Scientist: How does a binder grip a mostly nonpolar helix face that has charged side chains all around its edge? That is the problem posed by this site on a PIN domain-containing protein from Alphaproteobacteria.

The target sequence is: MVVFDASILLFVFDENTPSSVPRAKERVEYLIDQLSAAGEKIVIPTPALSECLVHAGPAGPDYLTILGKQSCFRVASFDERAAVEAAVRTFQARQRGQRKGGNPDASKTKIKFDRQIAAVAAVEGATAVYSDDSDLREYAREAGMDAYQLSDLPLPPEDPQKALPFDAEPPQ

The starting minibinder, 70 residues long, is: DDDEDNEEEIAEELKEVKIILLDEIFEHGIPIDSEEKLQKLFALLAKRYIRRRRRQRRRRRRRRRRRRRQ

Structure prediction before any mutation:
């Protein structure tokens, strides 16, 4: 299973999501297709869902409808297990900040959401986090997960017929 | 302190980690409806924190020894 944050999820919900990454929406859709074909669940932590719904404003019900119709998505609450994980990591980060600098430009609210997302990902047993937020990717890696940004995502094959599977034969 | 585990230092650090945990619980409305549940949660917190603290301090000792030899 893997985790998406709001920066990746918005490409699922909003046709007009801007990006400097070429063909960003196609990359996200291709990733979802690959994960779904592999039987992977895509876990959405409730802090990340909250960020999407704030962005959506009046479109929030439409986003929830889209999310609920796709079986590969699962919402995971920030619960007591995640709270324990977040508390431990927050304390350790504070000790590092007291002795060495942290990121002085990040807001306290943003840091808190990013740590909560990473904590849910860790306690859910996610193997990877997908996010365009470099702080969240760092927190995921500290927890032993892989982390990917939008520009890391592959494009779909340029010609699906050229991608036919004599070279796509499996498997190890 | 020294590079070794100090039970008094760990106990003081755990007091602060417990405060952070309680803040997360209140802000998110996480239901803690019995003393037994709270004590189980504190035991989990202590276990997770001590394991990570020991790992982090071992990394610091290895870095300091490398710098002294270089």
């Amino acid at each position: 299973m893997v985790v998406f944050d709001a920066s990746i999820l918005l490409f699922v919900f909003d046709e007009n999501t801007p990006s400097s990454v070429p063909r960003a929406k196609e990359r996200v859709e291709y990733l979802i297709d690959q994960l779904s074909a592999a039987g992977e669940k895509i876990v959405i932590p409730t802090p990340a869902l909250s960020e999407c719904l704030v962005h959506a404003g009046p479109a929030g019900p439409d986003y929830l409808t889209i999310l609920g119709k796709q079986s590969c998505f699962r919402v995971a609450s920030f619960d007591e297990r995640a709270a324990v994980e977040a508390a431990v990591r927050t304390f350790q980060a504070r000790q590092r900040g007291q002795r060495k600098g942290g990121n002085p430009d990040a807001s306290k609210t943003k840091i808190k959401f990013d740590r909560q997302i990473a904590a849910v990902a860790a306690v859910e047993g996610a193997t990877a986090v997908y996010s365009d937020d470099s702080d969240l990717r760092e927190y995921a890696r500290e927890a032993g997960m892989d982390a990917y940004q939008l520009s890391d995502l592959p494009l779909p094959p340029e010609d699906p017929q050229k991608a036919l599977p004599f070279d796509a034969e499996p498997p190890q | 302190d020294d590079d070794e585990d100090n039970e008094e230092e760990i106990a003081e650090e755990l007091k602060e980690v417990k405060i952070i945990l309680l803040d997360e619980i209140f802000e998110h409305g996480i239901p803690i409806d019995s003393e037994e549940k709270l004590q189980k949660l504190f035991a989990l917190l202590a276990k997770r924190y001590i394991r990570r603290r020991r790992r982090q301090r071992r990394r610091r000792r290895r870095r300091r020894r490398r710098r002294r030899r270089q």

Colleague: It has to cover the nonpolar surface while leaving the polar groups with partners or water. Here two binder helices lie against the target's A83, V84, A87, V88 and F91, with target residues E80, E85, R89, K112 and Q116 around the rim. All the structures and binding effects we discuss are computed, and none is measured. Each step makes replacements in the best design so far, called the reference.

Scientist: The first step is E13D+R52V. Binder E13 touches target F91, while R52 lies against V88 and R89 and hydrogen-bonds to Q92. What happens?

Colleague: The pair is expected to help, and it becomes the reference. D13 still touches target F91, V52 meets V88 and Q92, and binder R48 gains contact with V88. Removing a positive charge beside target R89 may outweigh the lost hydrogen bond, though neither replacement is tested alone.

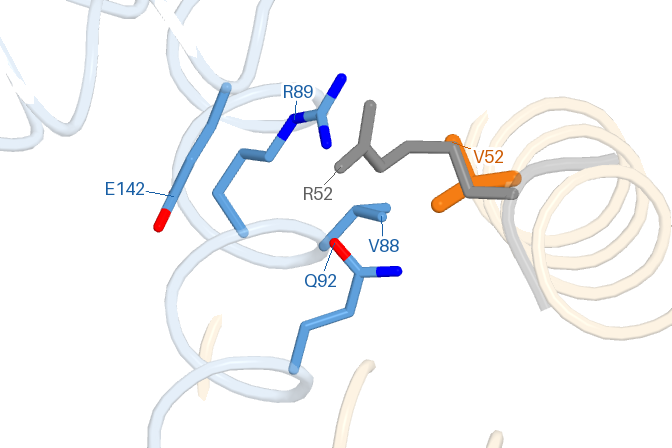
R52V near target V88, R89 and Q92, with the old side chain gray, the new one orange and target residues blue. Throughout, dashed lines are the polar contacts of just the one model drawn; the text goes by what most predictions agree on, which may be fewer bonds.

Scientist: What about E24Y+Q56N? Binder E24 touches target F78 and hydrogen-bonds to Q116, and Q56 grazes target Q92.

Colleague: That is expected to hurt badly. No reliable bound arrangement emerges, so there are no new contacts to read. Tyrosine may be too bulky to take over glutamate's polar role, but Q56N could contribute.

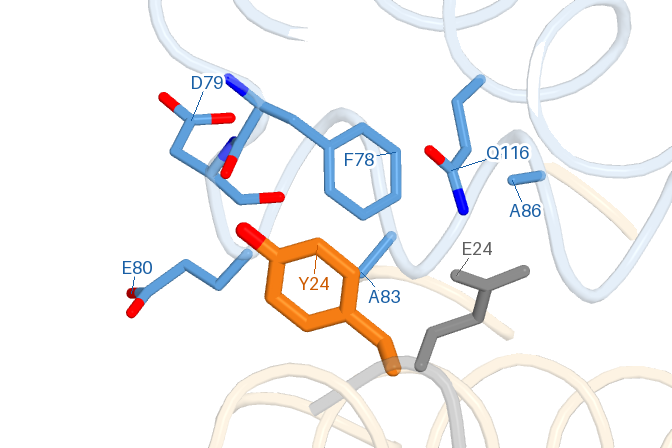
E24Y, laid onto the earlier design's pose, near target F78, A83 and Q116.

Scientist: And L21M+L41I? Binder L21 rests on target A83 and V84, and L41 on E80 and V84.

Colleague: Conservative as they look, these are expected to hurt greatly, and the binder's placement becomes uncertain. Both side chains remain nonpolar, which suggests that shape matters at one or both positions.

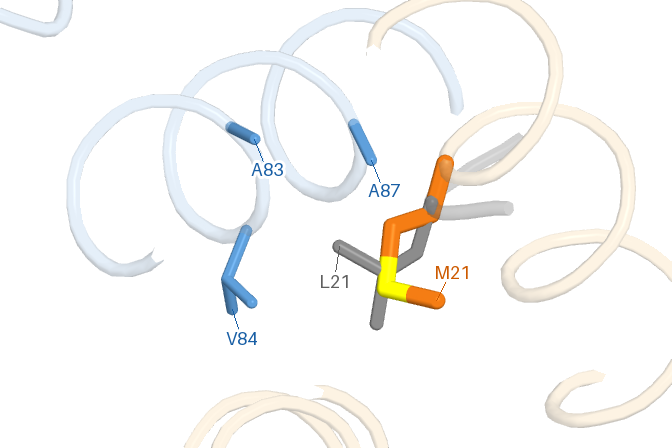
L21M beside target A83, V84 and A87.

Scientist: In E27R+I30V, binder E27 starts with a salt bridge to target K112, and I30, in the binder's loop, touches target D79 and E80. How does that fare?

Colleague: It is expected to hurt severely, leaving no dependable model of the complex. Arginine would put a positive charge near the target's lysine, a plausible cause, although the shorter loop residue may also lose contact.

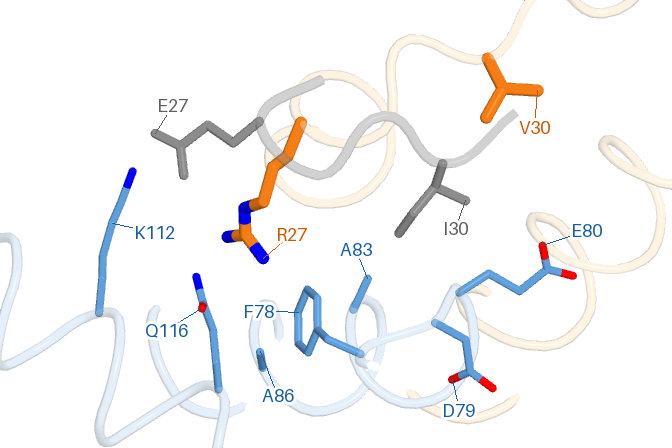
I30V and E27R, overlaid on the earlier pose, with target D79, E80 and K112.

Scientist: What does L45Q do? That binder leucine sits against target V84.

Colleague: This single replacement is expected to hurt a great deal. Q45 still reaches V84, but the binder shifts and its V52 loses target Q92. A polar amide is probably a poor neighbor for valine, whose side chain offers no hydrogen bond.

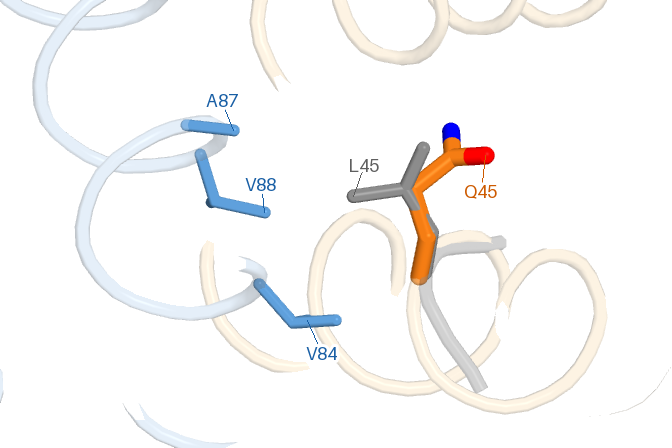
L45Q facing target V84, A87 and V88.

Scientist: Take E27L+L41V. Again, binder E27 pairs with target K112, and L41 touches target E80 and V84.

Colleague: Together they are expected to hurt sharply, and the binder cannot be placed with confidence. Leucine cannot form the salt bridge, which may explain it, but the effect of L41V cannot be separated out.

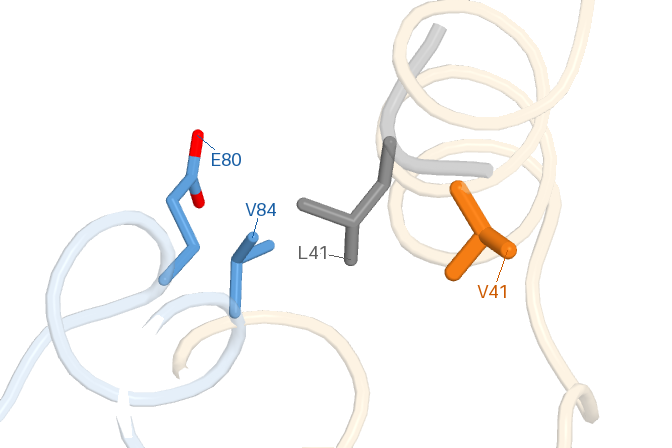
L41V, superimposed on the earlier pose, beside target E80 and V84.

Scientist: How about H28Y+V52W? Binder H28 touches target F78 and Q116, hydrogen-bonding to the latter, and V52 meets target V88 and Q92.

Colleague: This step is expected to hurt. Y28 keeps both neighbors but hydrogen-bonds to target T46 instead of Q116. W52 adds target F91 and a hydrogen bond to Q92. Elsewhere, binder L21 gains target A87 and binder E24 loses F78. The contacts do not clearly explain the setback, and touching more residues is evidently no guarantee.

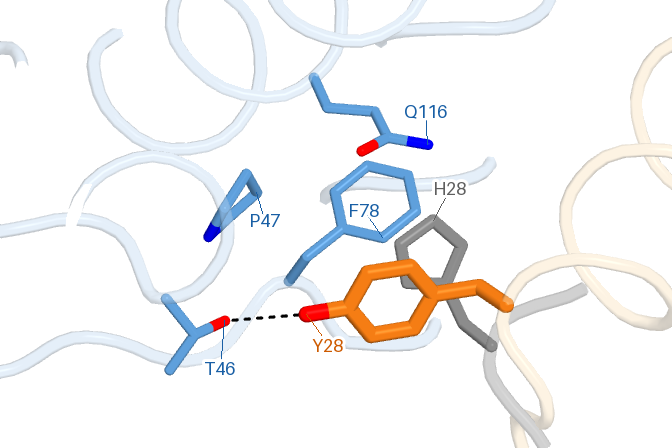
H28Y among target T46, P47, F78 and Q116.

Scientist: Next is E16L, where the binder's glutamate leans on target F91.

Colleague: It is expected to make little difference, so the reference stays. L16 touches the same ring. Perhaps glutamate's methylene groups already supply the nonpolar contact that is useful there.

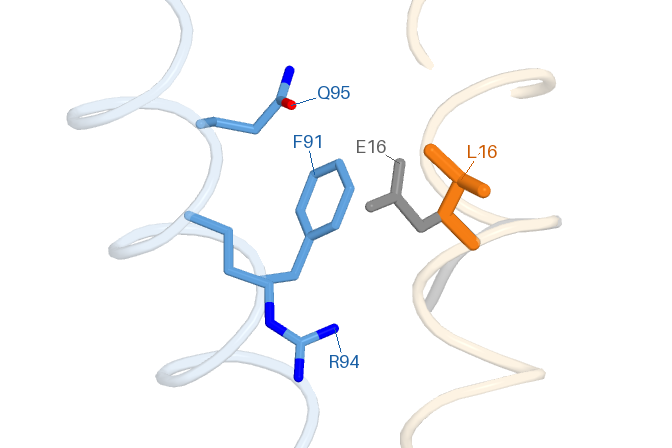
E16L near target F91, R94 and Q95.

Scientist: And E16D+L21A? Binder E16 contacts target F91, and L21 covers target A83 and V84.

Colleague: Shortening both is expected to hurt heavily, with no trustworthy bound structure. Alanine probably leaves a gap over the nonpolar face, although aspartate may share the blame.

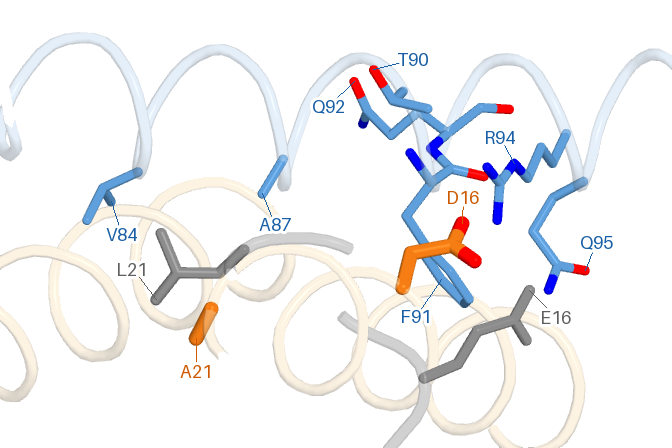
L21A and E16D, laid onto the earlier pose, with target V84, A87, F91 and R94.

Scientist: What of L44M, in the binder's second helix? The leucine touches target V84.

Colleague: Methionine is expected to help, and it is carried forward. M44 keeps V84 and also reaches target R81. Its longer, flexible chain may settle more easily along the arginine's hydrocarbon stem.

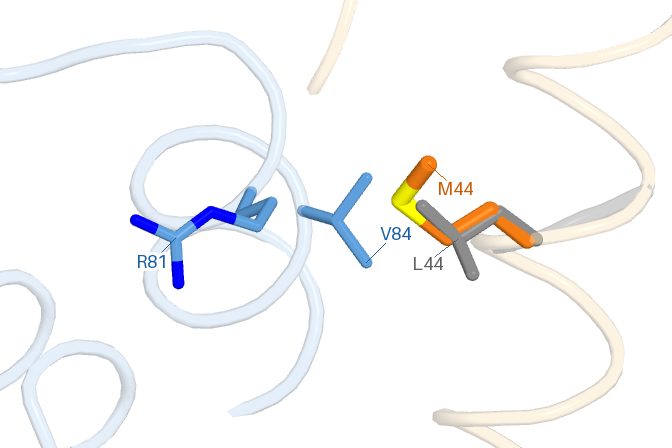
L44M beside target R81 and V84.

Scientist: Then comes V17I. Binder V17 nestles among target A87, V88 and F91.

Colleague: No real change is expected, and the reference keeps valine. I17 has the same neighbors, so there seems to be room for an extra carbon. A salt bridge appears between binder D23 and target K112, without evident benefit.

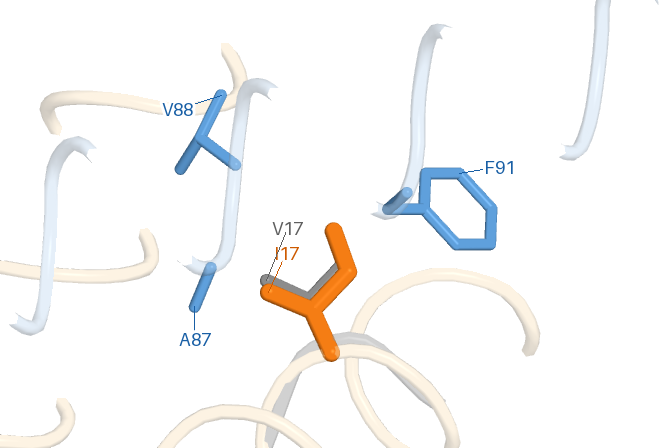
V17I among target A87, V88 and F91.

Scientist: How does I25L+F26R do? Binder I25 only brushes target A83, and F26 has no consistent contact with the target.

Colleague: It is expected to help, and both replacements join the reference. L25 now rests against target A83, while binder M44 loses R81 and R26 finds no steady partner. Leucine may fit better, and arginine may suit an exposed position better than phenylalanine, but the credit cannot be divided.

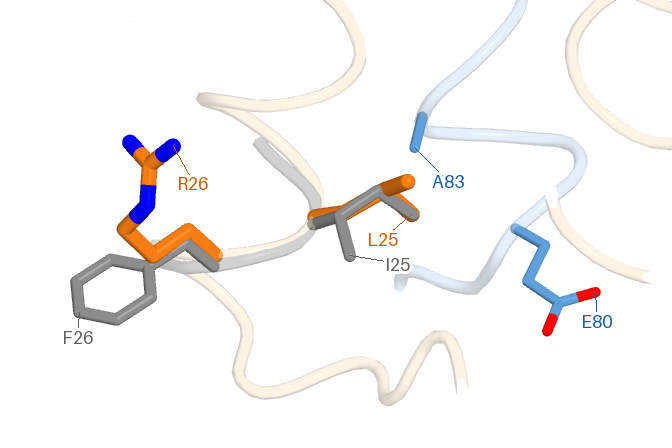
I25L and F26R with target E80 and A83.

Scientist: Consider L45E+Q56L. Binder L45 lies on target V84, and Q56 now hydrogen-bonds to target Q92.

Colleague: These are expected to hurt. E45 only skims target V84, A87 and V88, and L56 touches Q92 without the hydrogen bond. Binder K37 gains target E80, while binder R55 comes near the like-charged R89. Together with L45Q, this suggests that position 45 prefers a nonpolar residue, though Q56L may matter too.

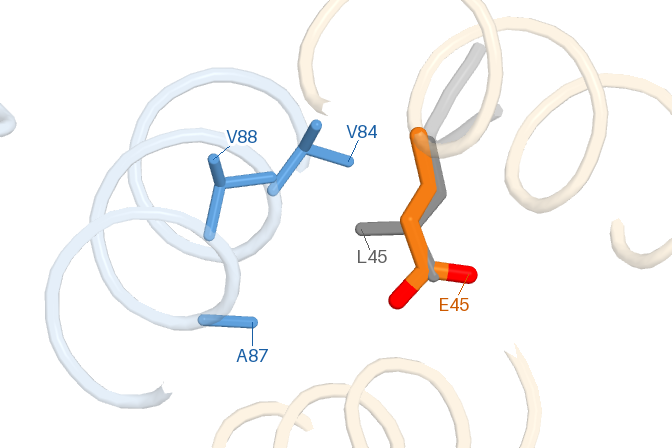
L45E facing target V84, A87 and V88.

Scientist: What about L21W+Y49L? Binder L21 covers target A83 and V84, and Y49 spans target V88 and F91.

Colleague: The combination is expected to hurt considerably. W21 adds target A87, but L49 loses V88, and binder E16 loses a salt bridge that the reference makes to target R94. Binder K37 gains contact with E80. Tryptophan may crowd the interface, or leucine may leave too much uncovered.

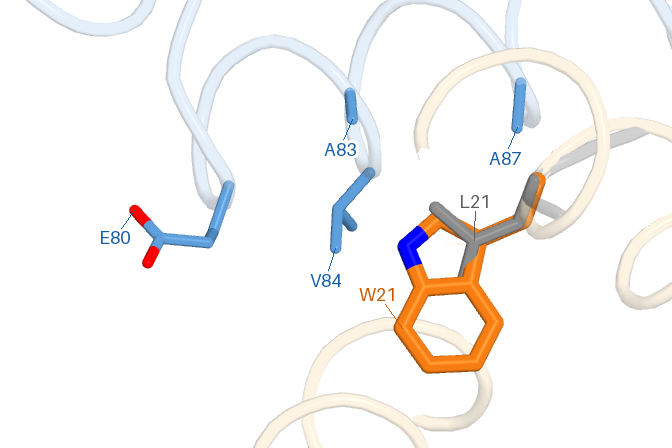
L21W near target E80, A83, V84 and A87.

Scientist: And V17I+L41T? Binder V17 meets target A87, V88 and F91, while L41 in this reference touches just E80.

Colleague: The expected effect is about neutral, so neither is kept. I17 retains its neighbors, T41 touches and hydrogen-bonds to target E80, and binder M44 regains R81. Position 41 seems to tolerate a small polar residue here. That hints that the partner replacements mattered in the L41I and L41V steps, although the reference has since changed.

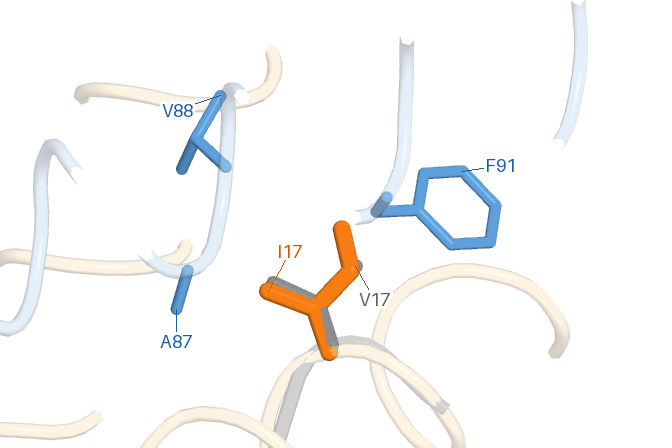
V17I against target A87, V88 and F91.

Scientist: How about V17W+E24M? Binder V17 has those same target neighbors, and E24 hydrogen-bonds to target Q116.

Colleague: That pair is expected to hurt badly, and no convincing placement results. Tryptophan may overfill a space that accepts valine or isoleucine, and methionine is a poor substitute for glutamate's hydrogen bond. Either could be responsible.

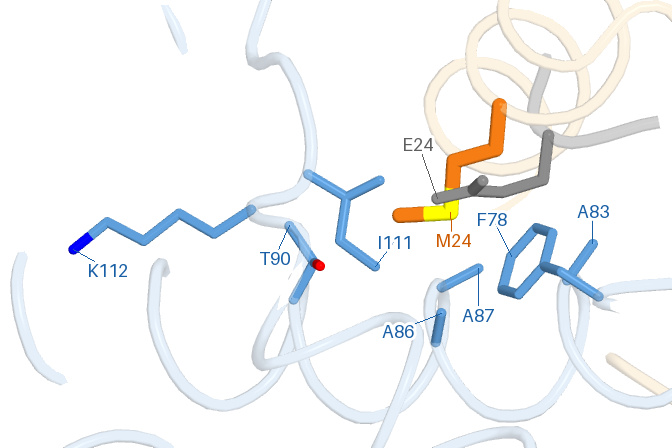
E24M, overlaid on the earlier pose, near target F78, A86, T90 and K112.

Scientist: What does E27D do? Binder E27 lies along target K112 and forms a salt bridge with it.

Colleague: It is expected neither to help nor to hurt, and glutamate stays. D27 loses the close packing but keeps the salt bridge. Given the steps containing E27R and E27L, charge seems to matter more than length here.

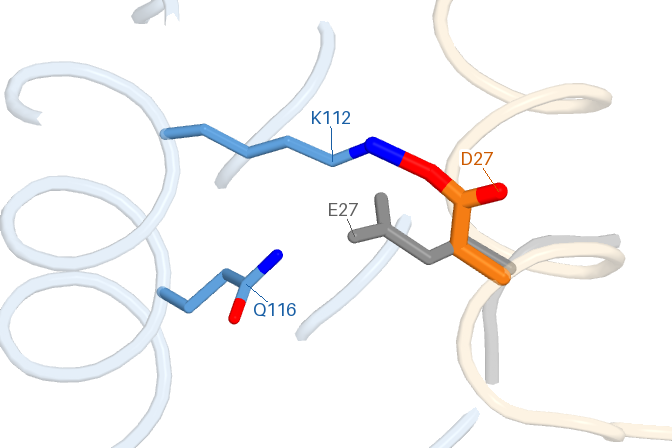
E27D near target K112 and Q116.

Scientist: And E27D+K40R? Binder E27 pairs with target K112, while K40 has no lasting target contact.

Colleague: Again little change is expected, and the reference stands. D27 keeps its bridge, and R40 forms another with target E80. An exposed ion pair may gain little over the same charges surrounded by water.

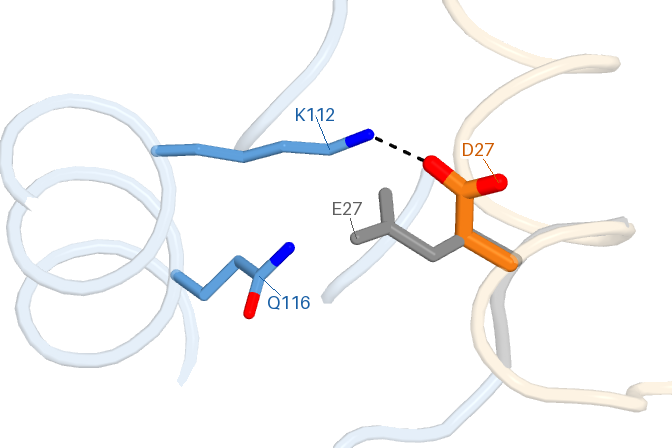
E27D, from the paired replacement, with target K112 and Q116.

Scientist: Which design comes out best overall?

Colleague: The one carrying E13D+I25L+F26R+L44M+R52V. It is predicted to be far better than the start, with a confidently modelled interface.

Its sequence is: DDDEDNEEEIAEDLKEVKIILLDELREHGIPIDSEEKLQKLFAMLAKRYIRVRRRQRRRRRRRRRRRRRQ

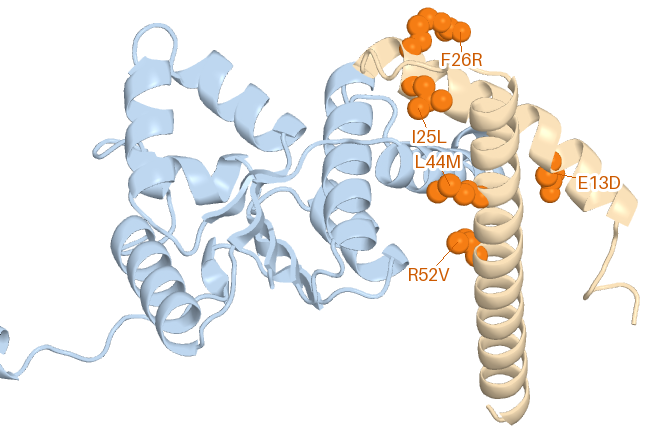
The whole final complex, with the target pale blue, the binder pale orange and side chains that differ from the start as orange spheres.

Scientist: So what does this target want from a binder?

Colleague: The predictions favor well-fitted nonpolar side chains over target A83, V84, A87, V88 and F91. Binder V17, I20, L21, L45 and Y49 form that core, with L25 and V52 at its edges. Methionine is favored at 44, although the final contacts do not show why.

Around the rim, they favor an acid of either length at binder position 27 for target K112, and hydrogen-bonding residues such as E24 and H28 for target Q116. In the final model, binder E16, K37 and R48 also pair with target R94, E80 and E85, respectively, though an added salt bridge need not improve a design.

They argue against a polar residue at binder position 45. Less directly, since the evidence comes from paired replacements, they also disfavor exchanging L21, removing the acid at 24 or 27, crowding the core with tryptophan, and placing a positive charge at 52 beside target R89.